A binder for the DUF86 domain-containing protein from Methanobacteriaceae faces a mostly helical surface where acidic and basic side chains lie among small hydrophobic patches. Covering those patches also takes water away from charged neighbours, and the interface has to repay that cost. The binder here is an antibody Fv. Its structures, and every effect on binding described below, come from computational prediction rather than measurement.

Target sequence: MREITSHGKDEFLDNPHLLAAAKYELIVAIEAAISICNHINAKIGGKTPETYSDCFLLLVHNKIIRHDLGDRLADMARFRNLLVHVYSKVDDERVYQIIMQNFSDLEELTKEVGLY

Starting Fv: VH: QVQLVQSGAEVKKPGSSVKVSCKASGGTFRNYNFSWVRQAPGQGLEWMGWIMLYFGMANYAQKFQGRVIITADESSNTAYMELNSLKSEDTAVYYCAKPRSASDSDGSFSSGGALDIWGQGTMVTVSS VL: DIVLTQTPLSLPVSLGDQASISCRSSQSPVDLYGYNSLHWYLQKPGQSPKLLIYKVSNRASGVPDRFSGSGSGTDFTLKISRVEAEDLGVYFCSQTDVLDRVTFGAGTKLELK

Predicted structure:
């Protein structure tokens, strides 16, 4: 992600290789967060999440992450589904904004679960 | 608890547009996901589309693609649905609805995208 | 596109009867991630719809235990063990796909004989 975000917005949006790399890395990062979430829920022996979004909401229910973070991560999982299933319809400028502004939610997850 | 309060009834002429508002209270608006659902008199429920506010992204039912615009204004905690090129068959009650989220509840929430919280509905009548 | 077929469309009952409403989905709800959610709503006359059952069998908050949901695959059922006057109205099943698009059934009117 750092190398991709080292480019200006216009260079990013005009480069199909940077766009494809960014979308792929974002999907991989979100899937890693989901994998962490599933591991923690399995370890605590609680309810089994039925969707990717539900996974983060179960972490909230079990007081592992805060409510606001859980809602944002559930939306990140929904966004990942859009990237996977309707790739050509996801606005490239929106992808750029999510990388620049919203990627920190994934970092917050690792910090909050690291205290567990 | 989160409540959704919609704008009042409207009477419109064919070919015009309507913009229905849905004001939310009691939670963290920027994390909300809103759906719009309509019901013609004596008919069933028809999903029109939704908006995911955190990312500012909307998705529409195929039937309404190109005629419906769903937006939100975080400064006023209000979601909007605008329907253009109105026809008499657009006469319906229009609902905003949302799933319960972790940040807007007492710790209980539904999952799987279920629409747990509904506005009171807005009657839109399209007549010549 | 998913189509939900509800049967019956009208269900006349006496108070205290058991009632059973079916919802059949036109497509398998399972995708690569197992995501698919079927829900039930009740709309009483002059009111907004109200969530009863989410994800096949889970009762929403405040819903009495005389309501139960079941099913798998493409076939789902809502049961009311003893119908009360407050249960009268139109019941809709609903399916949410992996992109959070919503489909409703046509509705089943529960009414007195």
């Amino acid at each position: 992600m750092r190398e991709i975000t080292s480019h200006g917005k216009d260079e990013f949006l005009d480069n199909p290789h940077l766009l494809a790399a960014a979308k792929y890395e974002l999907i991989v990062a979100i899937e890693a967060a989901i994998s962490i979430c599933n591991h923690i829920n399995a370890k605590i022996g609680g309810k089994t999440p039925e969707t990717y979004s539900d996974c983060f909401l179960l972490l909230v229910h079990n007081k592992i992450i805060r409510h606001d973070l859980g809602d944002r991560l559930a939306d990140m999982a929904r966004f990942r589904n859009l990237l996977v299933h309707v790739y050509s319809k996801v606005d490239d400028e929106r992808v750029y904004q999510i990388i620049m502004q919203n990627f920190s939610d994934l970092e917050e997850l690792t910090k909050e679960v690291g205290l567990y | 608890q989160v409540q959704l309060v919609q704008s009042g009834a409207e009477v419109k002429k064919p070919g015009s547009s309507v913009k229905v508002s849905c004001k939310a209270s009691g939670g963290t608006f920027r994390n909300y996901n809103f759906s719009w659902v309509r019901q013609a008199p004596g008919q069933g429920l028809e999903w029109m589309g939704w908006i995911m506010l955190y990312f500012g992204m909307a998705n529409y039912a195929q039937k309404f693609q190109g005629r419906v615009i769903i937006t939100a204004d975080e400064s006023s905690n209000t979601a909007y649905m605008e329907l253009n090129s109105l026809k008499s068959e657009d006469t319906a009650v229009y609902y905003c609805a949302k799933p319960r989220s972790a940040s807007d509840s007492d710790g209980s929430f539904s999952s799987g995208g279920a629409l747990d919280i509904w506005g009171q509905g807005t009657m839109v009548t399209v007549s010549s | 596109d998913i189509v939900l077929t509800q049967t019956p469309l009208s269900l006349p009952v006496s108070l205290g009867d058991q009632a059973s409403i079916s919802c059949r989905s036109s497509q398998s709800p399972v995708d690569l991630y197992g995501y698919n959610s079927l829900h039930w709503y009740l709309q009483k006359p002059g009111q907004s719809p109200k969530l009863l059952i989410y994800k096949v069998s889970n009762r929403a908050s405040g819903v009495p235990d005389r309501f139960s949901g079941s099913g798998s695959g493409t076939d789902f059922t809502l049961k009311i063990s003893r119908v009360e006057a407050e249960d009268l109205g139109v019941y809709f099943c609903s399916q949410t796909d992996v992109l959070d698009r919503v489909t409703f059934g046509a509705g089943t009117k529960l009414e007195l004989k």

Numbering is sequential along each chain and follows no antibody scheme. Each variant is built on and compared with the reference, meaning the best design so far.

## Variant 1: heavy-chain A102L

Heavy-chain A102L is expected to reduce affinity, and the starting design remains the reference. This CDR-H3 alanine rests against target V60 and H67, while its backbone hydrogen-bonds to H67 and D71. Leucine keeps all of that and also reaches target L57, but elsewhere heavy-chain N31 loses its hydrogen bond to target D68. The extra bulk may shift the fit enough to outweigh the added contact.

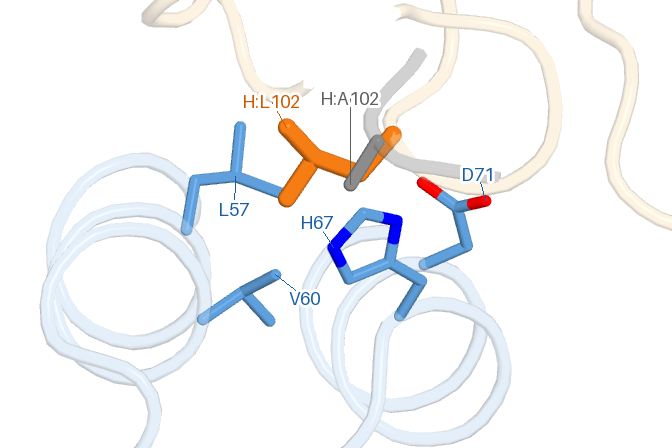
Heavy-chain A102L, with the old side chain in gray, the new one in orange, and target L57, V60, H67 and D71 in blue. Dashes in these pictures mark polar contacts in a single prediction; the text follows the consensus of the predictions, so the two can differ.

## Variant 2: CDR-H3, CDR-L1 and CDR-L3

With heavy-chain A102V + light-chain Y35F + light-chain D100A, predicted affinity decreases sharply, and the set is dropped. Valine puts a branched side chain beside target V60 and H67, phenylalanine removes the hydroxyl from a ring lying on target T51, and alanine removes the carboxylate paired with target R78. No reliable bound structure emerges, so the new contacts are unknown and no single swap can be blamed.

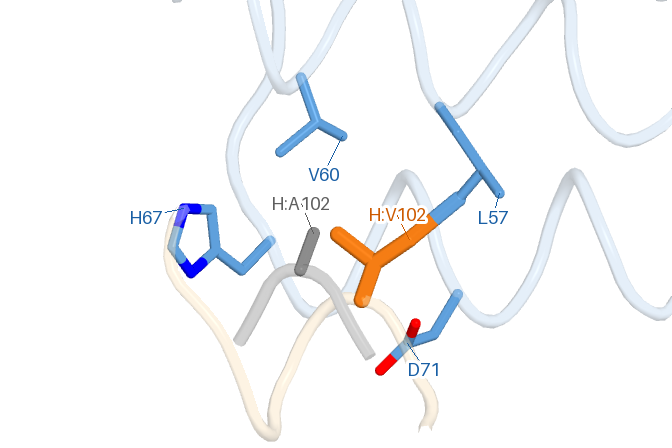
Heavy-chain A102V with target L57, V60, H67 and D71.

## Variant 3: light-chain Y35A

Light-chain Y35A is predicted to be harmless but brings no gain, so the reference stands. The CDR-L1 tyrosine lies against target T51, whereas alanine touches the neighbouring E50. Since an entire ring can go without apparent cost, it probably contributes little here.

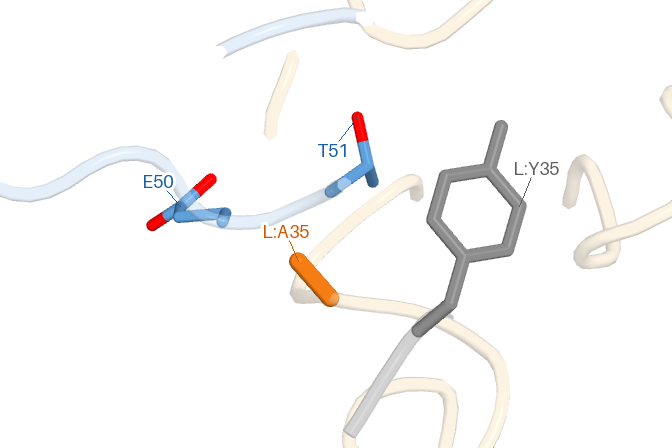
Light-chain Y35A with target E50 and T51.

## Variant 4: CDR-H2 and CDR-H3

Heavy-chain Y54F + S101A + F109D makes the modelled interaction much weaker and is not kept. The first swap deletes the hydroxyl of a tyrosine that hydrogen-bonds to target N102 and D105. The second deletes a hydroxyl bonded to target D71, and the third puts a charge where a ring covered target L57. Any of these could be costly, but the complex is too uncertain to tell them apart.

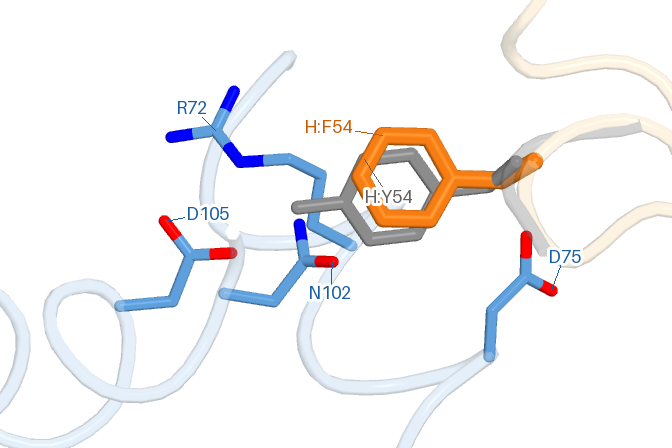
Heavy-chain Y54F with target R72, D75, N102 and D105.

## Variant 5: light-chain D100S

Light-chain D100S leaves predicted affinity about the same, and the reference keeps its aspartate. That CDR-L3 residue forms a salt bridge with target R78, which serine only grazes. Light-chain V98 also loses its contact with target H85. The ion pair seems to be worth little overall, perhaps because its attraction is offset by the cost of desolvating both charges.

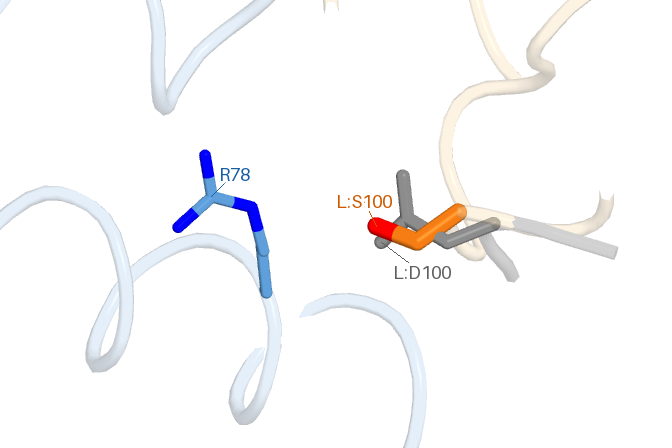
Light-chain D100S with target R78.

## Variant 6: three swaps in CDR-H3

Heavy-chain A102R + F109L + G112L is predicted to be very harmful and is discarded. A long cation replaces the alanine beside target V60 and H67, leucine replaces the ring on target L57, and another leucine replaces a glycine at the edge of target D54. Crowding or a changed loop shape is plausible, although the Fv cannot be placed dependably enough to check either idea.

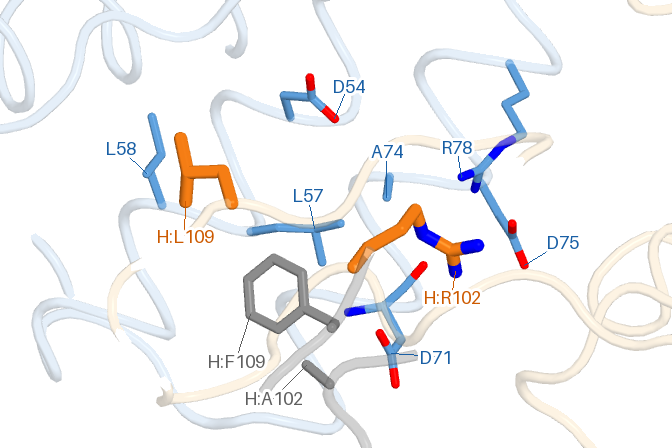
Heavy-chain A102R and F109L, laid onto the earlier design's pose, with target D54, L57, L58, D71, A74, D75 and R78.

## Variant 7: heavy-chain Y54D

Heavy-chain Y54D is expected to reduce affinity greatly, so tyrosine stays. In the reference this CDR-H2 residue lies across target R72, D75 and N102 and hydrogen-bonds to N102 and D105. The aspartate variant has no trustworthy binding geometry. A short carboxylate probably cannot cover the same surface, and it would bring negative charge toward target D75 and D105.

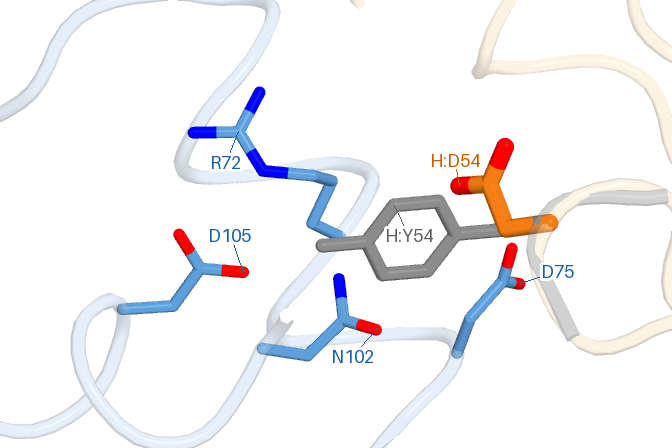
Heavy-chain Y54D with target R72, D75, N102 and D105.

## Variant 8: heavy-chain N31L

With heavy-chain N31L, predicted affinity increases, and this variant becomes the reference. The CDR-H1 asparagine hydrogen-bonds to target D68 and touches D71. Leucine gives up the bond and lies along target D68, D71 and R72, while the backbone of heavy-chain A102 loses its bond to target H67. Charged residues have nonpolar stems, and broader packing against them may be worth more than the lost hydrogen bonds.

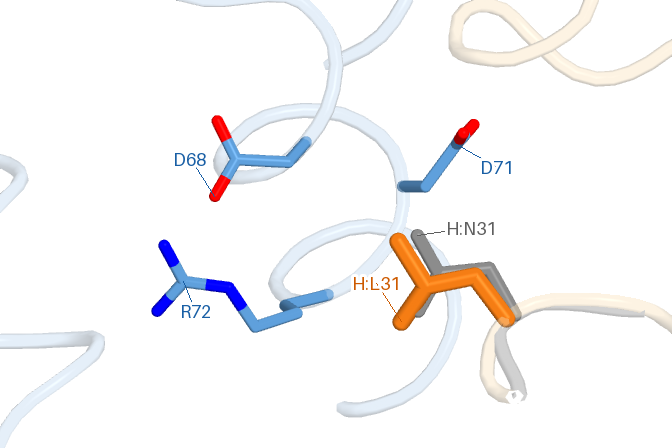
Heavy-chain N31L with target D68, D71 and R72.

## Variant 9: heavy-chain F55L

Heavy-chain F55L is predicted to be helpful and is carried forward. Both side chains occupy the patch formed by target D75, M76, F79, I98 and N102, and in both cases the CDR-H2 backbone hydrogen-bonds to target R94. The unchanged partners do not explain the gain. Possibly the smaller, more flexible leucine fits the same space with less strain.

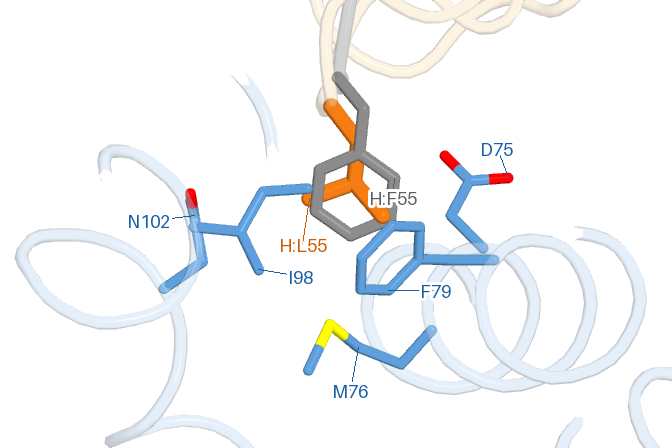
Heavy-chain F55L with target D75, M76, F79, I98 and N102.

## Variant 10: CDR-H3 and CDR-L1

With heavy-chain S103R + heavy-chain G107K + light-chain S37G, the modelled interaction gets weaker, and none of the swaps is kept. Arginine loses the serine's side-chain and backbone hydrogen bonds to target D71 and merely skims the surface. Lysine loses the glycine's backbone bond to target H61, and the light-chain swap removes a bond to target E50.

Heavy-chain L31 also slips off target D71. In return, heavy-chain F109 reaches target K47 and light-chain K55 gains a salt bridge with target E50. The lost hydrogen bonds probably outweigh these gains, though their separate shares are unknown.

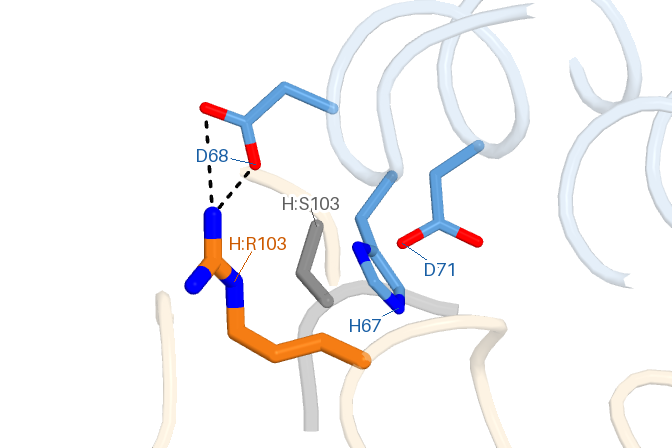
Heavy-chain S103R with target H67, D68 and D71.

## Variant 11: heavy-chain L31N

Heavy-chain L31N, a return to the starting residue, is expected to reduce affinity, so leucine remains. Asparagine recovers the hydrogen bond to target D68 but packs only against D71. Heavy-chain Y54 loses its bond to target N102 and its packing on D105. Light-chain K55 gains a salt bridge with target E50, and heavy-chain R30 no longer sits close to the like charge of target R72, but these apparently fail to compensate. The preference for leucine thus holds both with and without heavy-chain F55L.

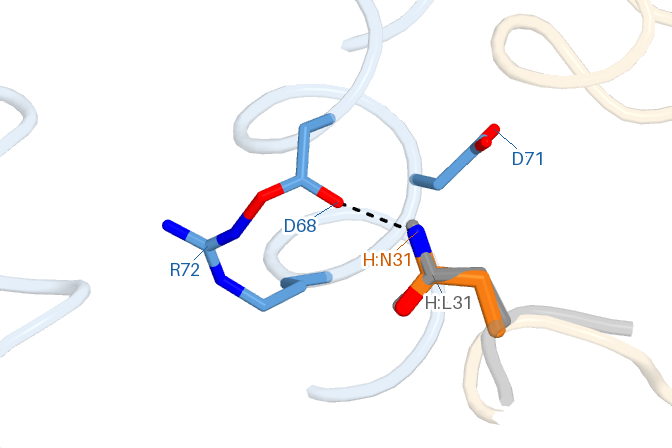
Heavy-chain L31N with target D68, D71 and R72.

## Variant 12: heavy-chain S108N

Heavy-chain S108N has little effect on the modelled interaction and is not adopted. The CDR-H3 serine only brushes target H61, and asparagine finds no lasting partner, as might be expected at the rim of an interface. The salt bridge between light-chain K55 and target E50 appears again without an evident benefit.

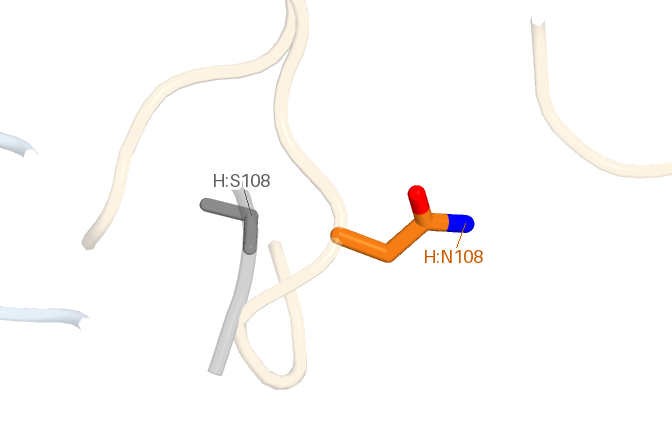
Heavy-chain S108N, with no target residue near enough to be drawn.

## Variant 13: CDR-H1, CDR-H3 and CDR-L1

Heavy-chain N33R + heavy-chain F109Y + light-chain G34Y is expected to enhance affinity, and all three swaps enter the reference. Heavy-chain F109, which by now rests on target H61, becomes a tyrosine spanning target K47, L57 and H61. The arginine trades a hydrogen bond to target D75 for packing against target R78, despite their like charges. The light-chain tyrosine just reaches target E50, where glycine had no stable contact.

Elsewhere, light-chain V98 gains packing on target N81, and light-chain K55 loses packing on target E50. The wider footprint of heavy-chain Y109 is an appealing explanation, but no variant isolates it, so the credit belongs to the set.

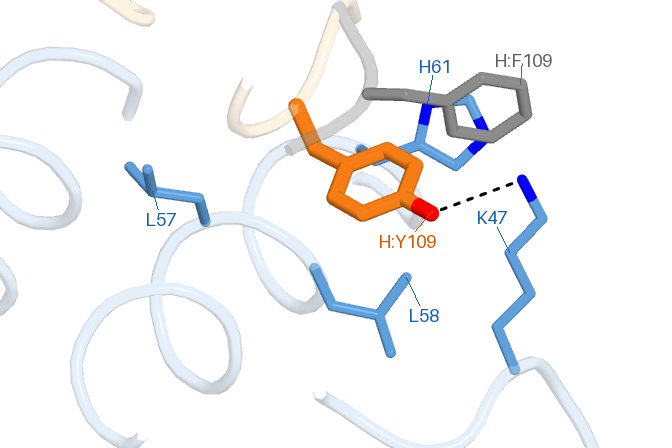
Heavy-chain F109Y with target K47, L57, L58 and H61.

## Variant 14: heavy-chain G56R

After heavy-chain G56R, predicted affinity is essentially unchanged, and glycine is retained. This CDR-H2 position makes only glancing contact with target R94. Arginine brings a like charge near that residue, and light-chain V98 loses its packing on target N81. Water may screen the repulsion at this edge of the site.

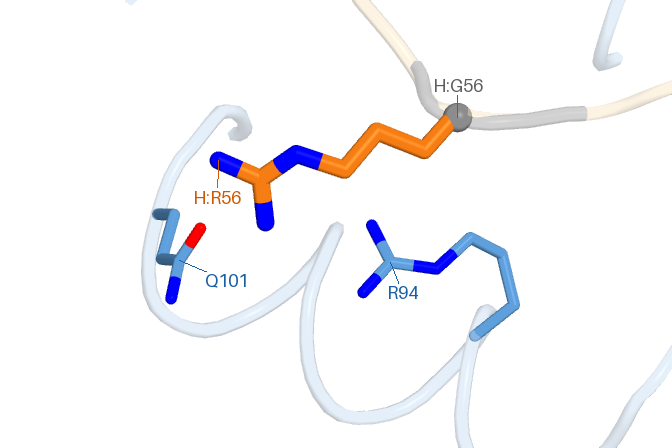
Heavy-chain G56R with target R94 and Q101.

## Variant 15: CDR-H2, CDR-L1 and CDR-L3

Heavy-chain L55T + light-chain D31T + light-chain L99N is predicted to be severely harmful, leaving the reference as it is. Two packed leucines become smaller and polar: the heavy-chain one among target M76, F79 and I98, and the light-chain one against target N81, L82 and H85. Light-chain D31 has no persistent target contact to lose. Reduced hydrophobic burial is a likely cause, but the variant yields no credible bound arrangement to confirm it.

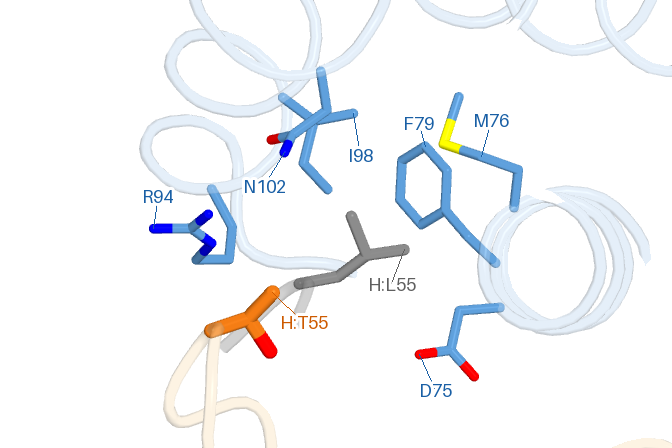
Heavy-chain L55T, laid onto the earlier design's pose, with target D75, M76, F79, R94, I98 and N102.

## Variant 16: heavy-chain M57I

Heavy-chain M57I is predicted to be harmless, with no advantage to carry forward. Methionine and isoleucine both lie against target F79 and L82. This CDR-H2 position appears to accept either a straight or a branched nonpolar side chain of similar size.

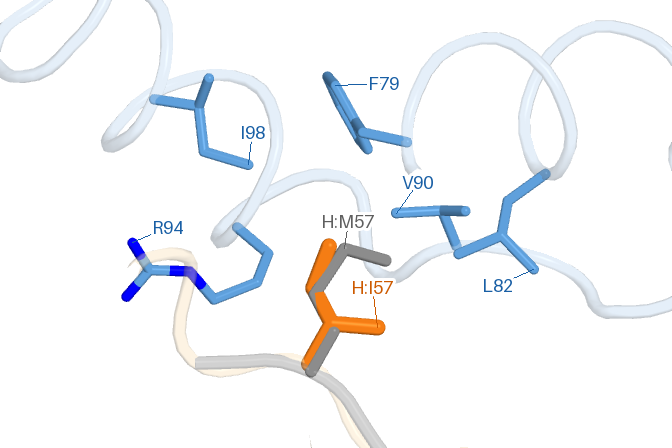
Heavy-chain M57I with target F79, L82, V90, R94 and I98.

## Variant 17: CDR-H2 and CDR-L3

With heavy-chain Y54L + light-chain L99I + light-chain D100E, predicted affinity decreases, and the set is dropped. The heavy-chain leucine still touches target R72 and D75 but lacks the tyrosine's packing and hydrogen bonds at N102 and D105. Isoleucine keeps target L82 and exchanges N81 and H85 for V86, while glutamate preserves the packing and salt bridge with target R78. Losing the tyrosine is a plausible cause, consistent with variants 4 and 7, although the light-chain swaps may contribute.

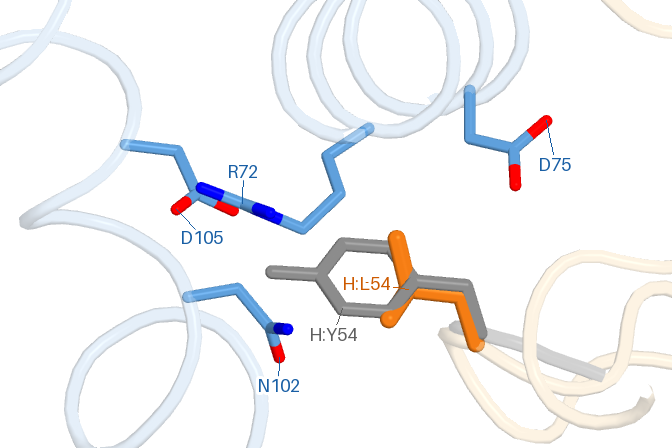
Heavy-chain Y54L with target R72, D75, N102 and D105.

## The resulting design

The best design is variant 13, which carries heavy-chain N31L + N33R + F55L + F109Y and light-chain G34Y. Its modelled interaction is far stronger than that of the starting Fv, and its predicted interface is well defined.

Final Fv: VH: QVQLVQSGAEVKKPGSSVKVSCKASGGTFRLYRFSWVRQAPGQGLEWMGWIMLYLGMANYAQKFQGRVIITADESSNTAYMELNSLKSEDTAVYYCAKPRSASDSDGSYSSGGALDIWGQGTMVTVSS VL: DIVLTQTPLSLPVSLGDQASISCRSSQSPVDLYYYNSLHWYLQKPGQSPKLLIYKVSNRASGVPDRFSGSGSGTDFTLKISRVEAEDLGVYFCSQTDVLDRVTFGAGTKLELK

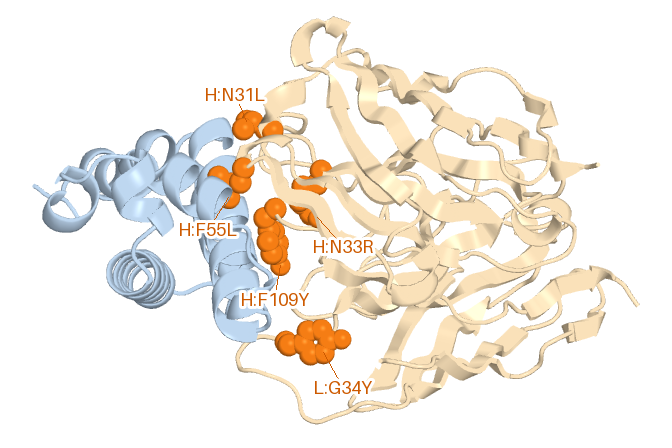
The whole final complex, with the target in pale blue, the binder in pale orange, and side chains that differ from the start as orange spheres.

## What this target wants

The predictions favor an interface built around CDR-H2. Heavy-chain 54 does best as tyrosine, which both covers target R72 and D75 and hydrogen-bonds to N102 and D105. Heavy-chain 55 suits a hydrophobe against target M76, F79 and I98, with leucine preferred to phenylalanine, and heavy-chain 57 takes methionine or isoleucine.

Around this core, they favor leucine over asparagine at heavy-chain 31, despite its charged surroundings, and a small alanine at heavy-chain 102. Evidence from combined swaps, which is less certain, supports hydrogen bonding by heavy-chain S103 and G107, a leucine at light-chain 99, and heavy-chain Y109 together with heavy-chain R33 and light-chain Y34. Light-chain 35 and 100 and heavy-chain 56 and 108 each tolerate the single swap tried.

The clearest things to avoid are aspartate at heavy-chain 54 and added bulk at heavy-chain 102. Sets that make the packed leucines polar, or put long cations in place of small CDR-H3 residues, are also predicted to be harmful. Although this surface is rich in charges, the predictions seem to reward close packing and well-placed hydrogen bonds more than charge matching alone.